How can an antibody cover a surface where acidic and basic side chains crowd among nonpolar ones, when burying a charge strips away its water? That is the problem posed by this site on a RidA family protein from Streptomyces. All structures and binding effects here are computed, and none has been tested experimentally.

Target: MTSEAVRRVQSGSPWEESFGFARAVAAGDHVVVAGTTAFKGDVLYGDGDPYEQTKVAFTTALEAIGEFGLGIESVTRTRVHLAHSRDVDAVGRAHKELFDAVRPVTTLLVVQGFMDSRVLVSVELEAFRGQ

Starting antibody Fv: VH: EVQLQESGPSLVKPSQTLSLTCSVTGDSIKYLEWSWIRKFPGNKLEYMGYIWIADITYYHPSLKSRISITRDTSKNQYYLQLNSVTTEDTATYYCARGGLDYWGQGTSVTVSS VL: DIVLTQSPATLSVTPGDSVSLSCRASQSVSYALHWYQQKSHESPRLLIKYADTLLSGIPSRFSGSGSGTDFTLSINSVETEDFGMYFCQQSYDTPLTFGGGTKLEIK

Numbering is sequential along each chain, and antibody residues are marked heavy or light. Each mutant is compared with the parent, the best design so far.

## Mutant 1

Problem: What do heavy G98L, heavy G99S and light L96N do together?

Solution: The mutant is predicted to bind far worse. In the parent, the heavy G99 backbone hydrogen-bonds to target E52, and light L96 grazes target R93. The mutant cannot be placed reliably, so the cause stays open.

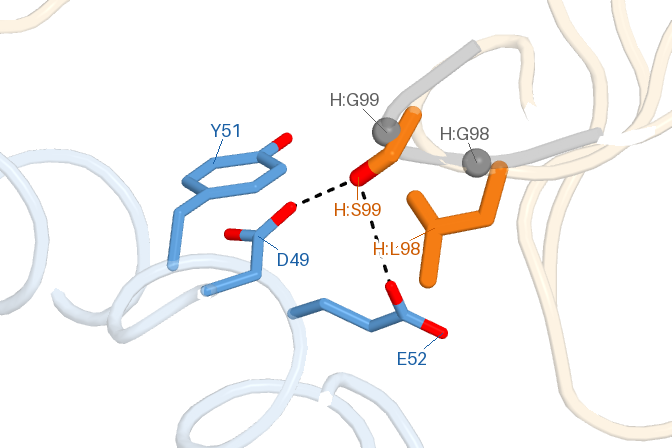
Heavy G99S and G98L are shown by target D49, Y51 and E52, with old side chains gray, new ones orange and target residues blue. Each close-up shows one of several predicted models, with close polar atoms joined by dashes; a bond that most other predictions lack is treated as absent in the text.

## Mutant 2

Problem: How do light S30R, K49E and S91W fare?

Solution: They come out far behind in the prediction. Light K49 forms a salt bridge with target D49, so reversing its charge plausibly brings repulsion, though no dependable structure confirms this.

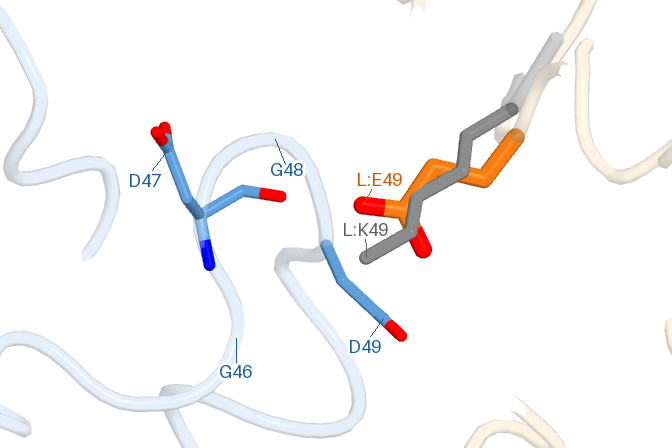
Light K49E is shown with target G46 through D49.

## Mutant 3

Problem: What follows from heavy W52Y with light Y50H and S91D?

Solution: This set greatly underperforms in silico. In the parent, heavy W52 rests against target K55 and L98, and light Y50 against target D49, P50 and A90. Smaller rings may cover these patches poorly, but the new arrangement is uncertain.

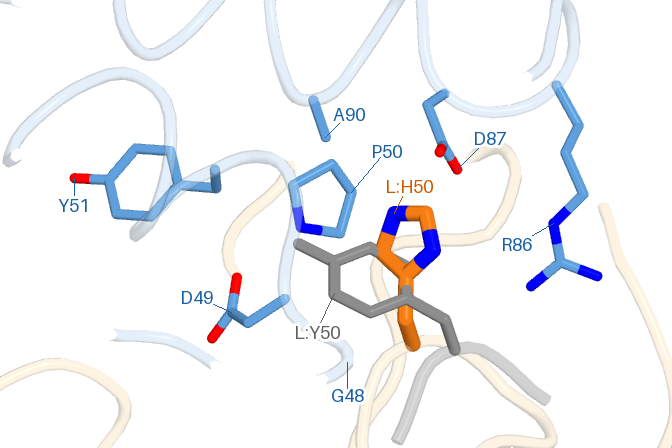
Light Y50H is shown with target D49, P50, R86 and A90.

## Mutant 4

Problem: Do heavy L32P, heavy A54Q and light T53K help or hurt?

Solution: They are expected to enhance affinity, and this mutant becomes the parent. The longer light K53 settles against target G48, which threonine only brushed. Heavy P32 keeps leucine's contact with target V56 but loses target Y45, while heavy E33 gains a hydrogen bond to target Y51. Heavy 54 makes no lasting contact either way. No single change can be credited.

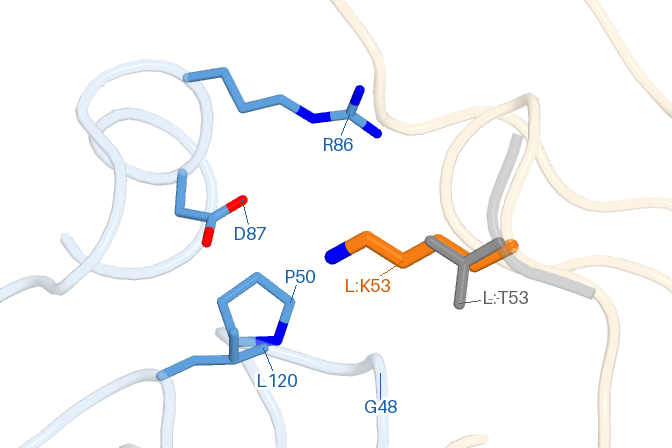
Light T53K is shown with target G48, R86 and D87.

## Mutant 5

Problem: What happens with heavy Y50L, light Y92W and light T94Q?

Solution: Predicted binding is far worse, with no trustworthy complex to inspect. Leucine cannot reproduce the hydrogen bonds from heavy Y50 to target K55 and E97, a likely cost. The fit of light Y92 against target D89 may also be disturbed.

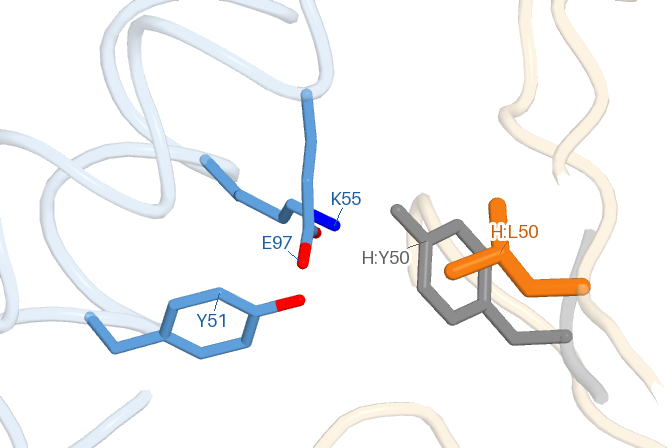
Heavy Y50L is shown with target Y51, K55 and E97.

## Mutant 6

Problem: How do heavy D27N, E33S and I56R compare with the parent?

Solution: They come out behind in the prediction. Heavy S33 hydrogen-bonds to target E52 and K55, and heavy R56 to the backbone of target E97 and L98. These gains may not repay the lost salt bridge between heavy E33 and target K55.

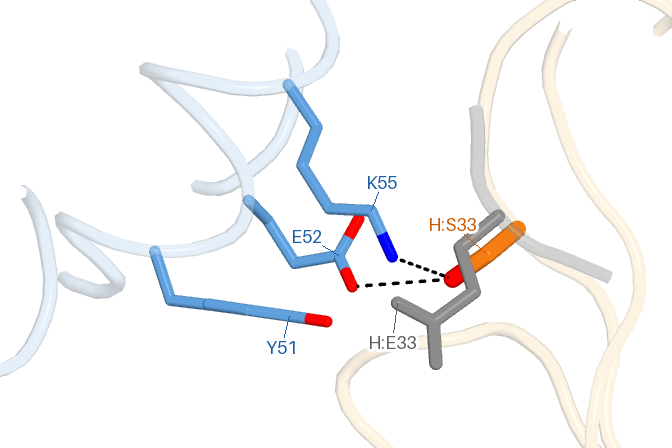
Heavy E33S is shown with target Y51, E52 and K55.

## Mutant 7

Problem: What is the effect of heavy G99S with light L55E and S91R?

Solution: The mutant outperforms in silico and becomes the parent. Light R91 keeps the backbone hydrogen bond to target R93, despite bringing like charges together. The other changes add no contact, and light K49 trades its salt bridge with target D49 for contact with target G48. The contacts do not explain the gain.

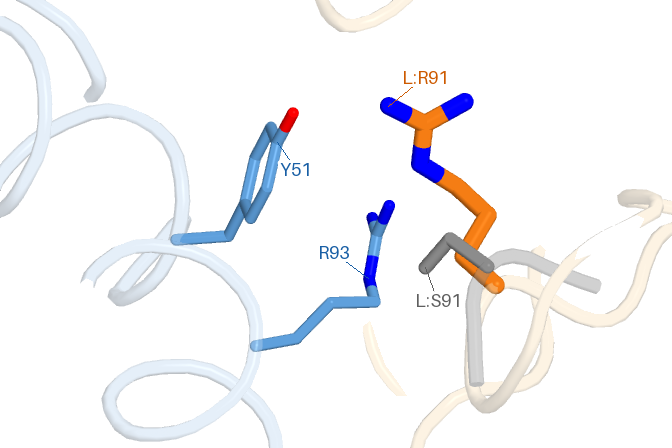
Light S91R is shown with target Y51 and R93.

## Mutant 8

Problem: Where do heavy G98L, light P95T and light L96E lead?

Solution: The mutant is predicted to bind better, and all three changes carry forward. Heavy L98 lies against target Y51, E52 and K55, where glycine made no stable contact. Light E96 turns a glancing contact with target R93 into a salt bridge, while light T95 stays off the target. Added packing and charge pairing plausibly both help. Heavy L98 and S99 also appear in mutant 1, so their context evidently matters.

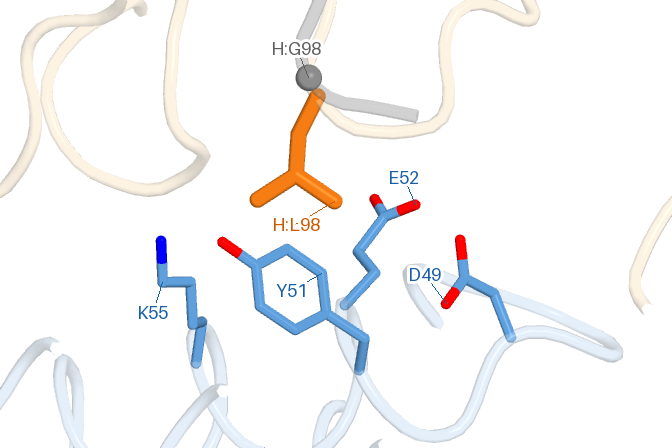
Heavy G98L is shown with target Y51, E52 and K55.

## Mutant 9

Problem: What do heavy P32L, light K53T and light T94D bring?

Solution: They are expected to reduce affinity sharply. Heavy L32 regains target Y45, but light T53 loses lysine's hydrogen bond to the target G48 backbone. Light D94 loses threonine's hydrogen bond to target E97, perhaps because the two acids repel.

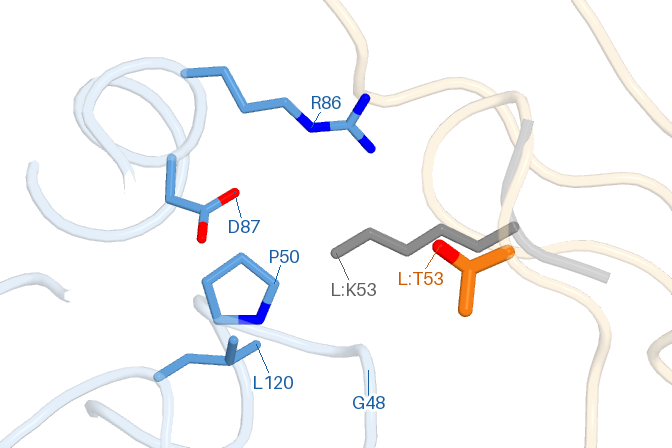
Light K53T is shown with target G48, R86 and D87.

## Mutant 10

Problem: What if light K53T is paired with light D52E?

Solution: The pair underperforms in silico. Either acid at light 52 forms a salt bridge with target R86, whereas light T53 loses hold of target G48. That points to the missing lysine, although a cost from the longer acid remains possible.

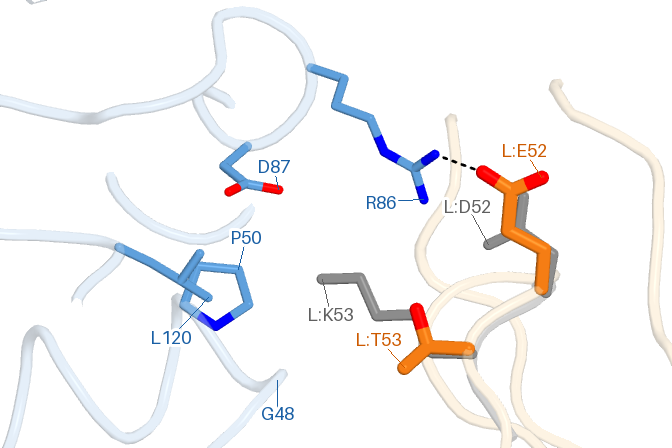
Light K53T and D52E are shown with target G48, R86 and D87.

## Mutant 11

Problem: How do heavy L98F and light D93S fare?

Solution: The mutant is predicted to bind worse. Phenylalanine keeps target Y51 but loses leucine's contacts with target E52 and K55, suggesting that a flat ring fits less well. Light 93 only skims target R93 in either form.

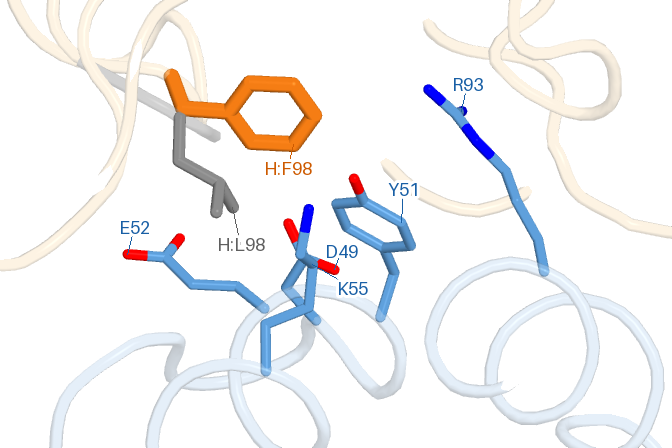
Heavy L98F is shown with target Y51, E52 and K55.

## Mutant 12

Problem: What results from heavy R97G, heavy L98Y and light Y31G?

Solution: The prediction puts them far behind. Heavy Y98 meets target Y45 instead of leucine's patch, and light G31 gives up tyrosine's contact with target R86. Heavy R97 made little contact, but the new glycines may also loosen their loops.

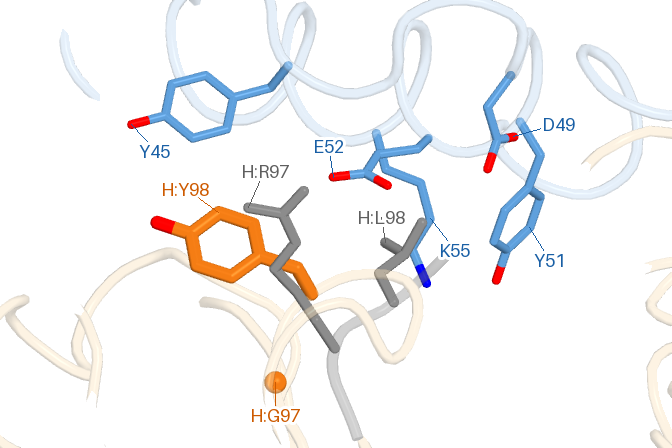
Heavy L98Y and R97G are shown with target Y45, Y51, E52 and K55.

## Mutant 13

Problem: Do heavy D55G and S99G help or hurt?

Solution: They come out ahead in the prediction, giving a new parent. Heavy G99 forfeits the hydrogen bond that serine makes to target E52 in the outgoing parent, and heavy 55 has no lasting contact either way. Elsewhere, heavy K30 gains contacts with target K40 and Y45. Glycine may let the loops resettle, an indirect explanation at best.

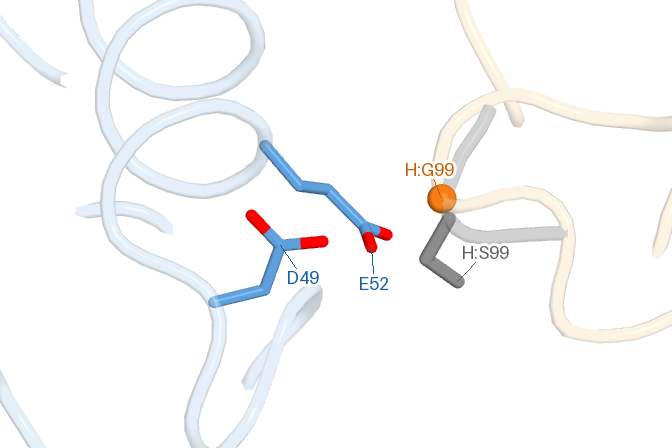
Heavy S99G is shown with target D49 and E52.

## Mutant 14

Problem: What happens with heavy E33D, heavy L98M and light Y50D?

Solution: Affinity is expected to fall steeply. Light D50 gains a salt bridge with target R86, but sits near acidic target D87 and loses the ring's packing against target D49, P50 and A90. Heavy M98 retains only target E52. Heavy D33 still pairs with target K55 but lies close to target E52. Lost packing and repulsion probably outweigh the new bridge.

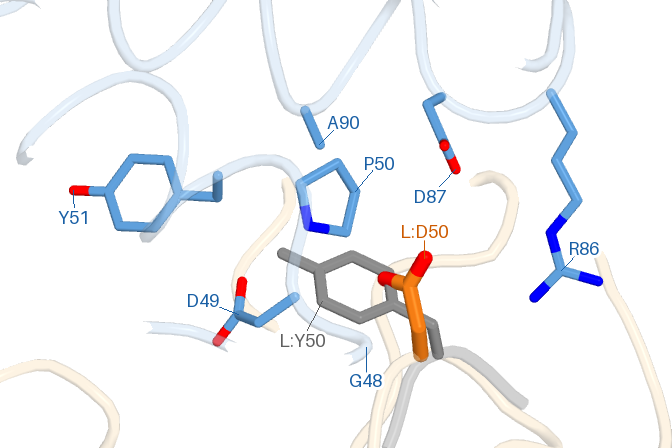
Light Y50D is shown with target D49, P50, R86, D87 and A90.

## Mutant 15

Problem: How do heavy W52T, light Y50L and light E96Q compare with the parent?

Solution: They underperform badly in silico, yielding no credible binding geometry. Possible causes include losing heavy W52 against target T59, L62 and L98, the broad contacts of light Y50, and the charge that pairs light E96 with target R93.

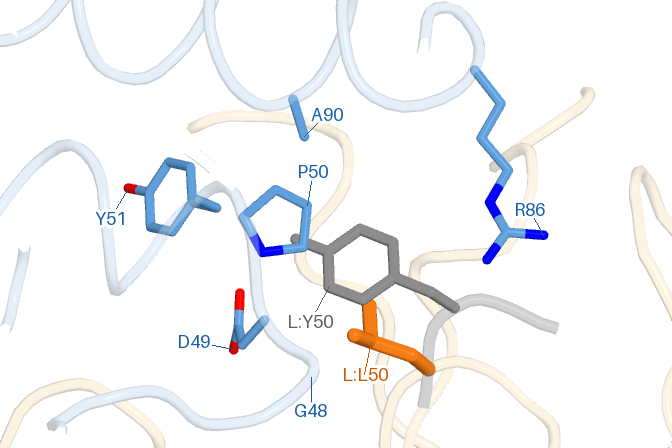
Light Y50L is shown with target D49, P50, R86 and A90.

## Mutant 16

Problem: What follows from light K53T, T94D and E96L?

Solution: The mutant is predicted to bind far worse. Hydrogen bonds to target G48 and E97 and the salt bridge to target R93 all fade to glancing contacts. Each loss may contribute.

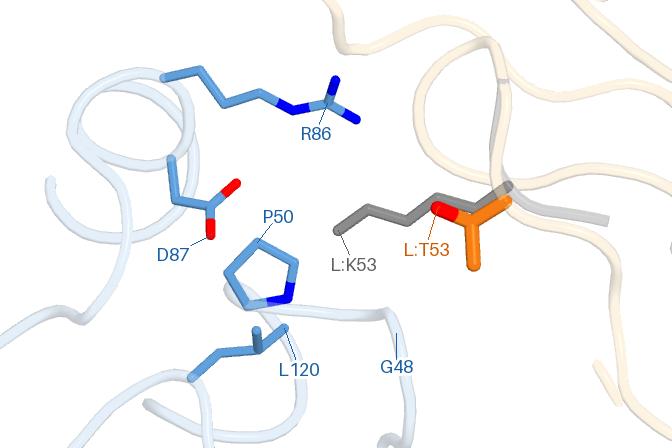
Light K53T is shown with target G48, R86 and D87.

## What the predictions favor

Mutant 13 is the best design overall, predicted to bind far better than the start. It carries heavy L32P, A54Q, D55G and G98L, with light T53K, L55E, S91R, P95T and L96E.

Its sequence: VH: EVQLQESGPSLVKPSQTLSLTCSVTGDSIKYPEWSWIRKFPGNKLEYMGYIWIQGITYYHPSLKSRISITRDTSKNQYYLQLNSVTTEDTATYYCARLGLDYWGQGTSVTVSS VL: DIVLTQSPATLSVTPGDSVSLSCRASQSVSYALHWYQQKSHESPRLLIKYADKLESGIPSRFSGSGSGTDFTLSINSVETEDFGMYFCQQRYDTTETFGGGTKLEIK

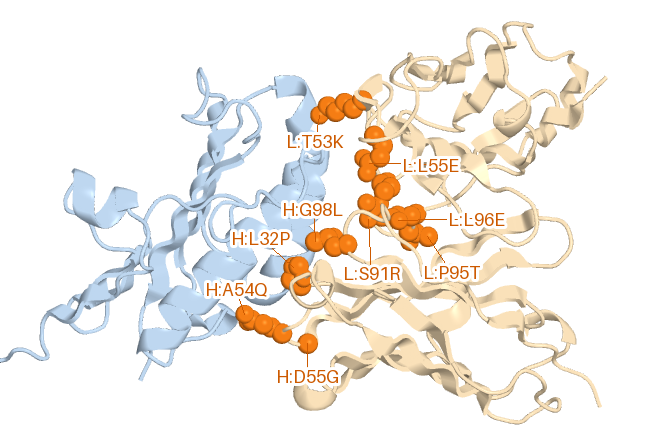
The whole complex shows the target in pale blue and the antibody in pale orange, with side chains that differ from the start as orange spheres.

The predictions favor acids facing the target's bases: heavy E33 at target K55, light D52 at target R86 and light E96 at target R93. They also favor aromatics that both pack and hydrogen-bond: heavy Y50 at target E97, heavy W52 across target T59, L62 and L98, and light Y50 around target D49 and P50. Branched, nonpolar heavy L98 suits the patch at target Y51, E52 and K55. Long light K53 reaches the target G48 backbone, and neutral, polar light T94 suits target E97.

The predictions discourage shrinking those aromatics, replacing heavy L98 with a ring or methionine, shortening light K53 to threonine, and placing acids at light 49, 50 or 94, near the target's own acids. Because every mutant combines changes, each of these preferences remains an inference.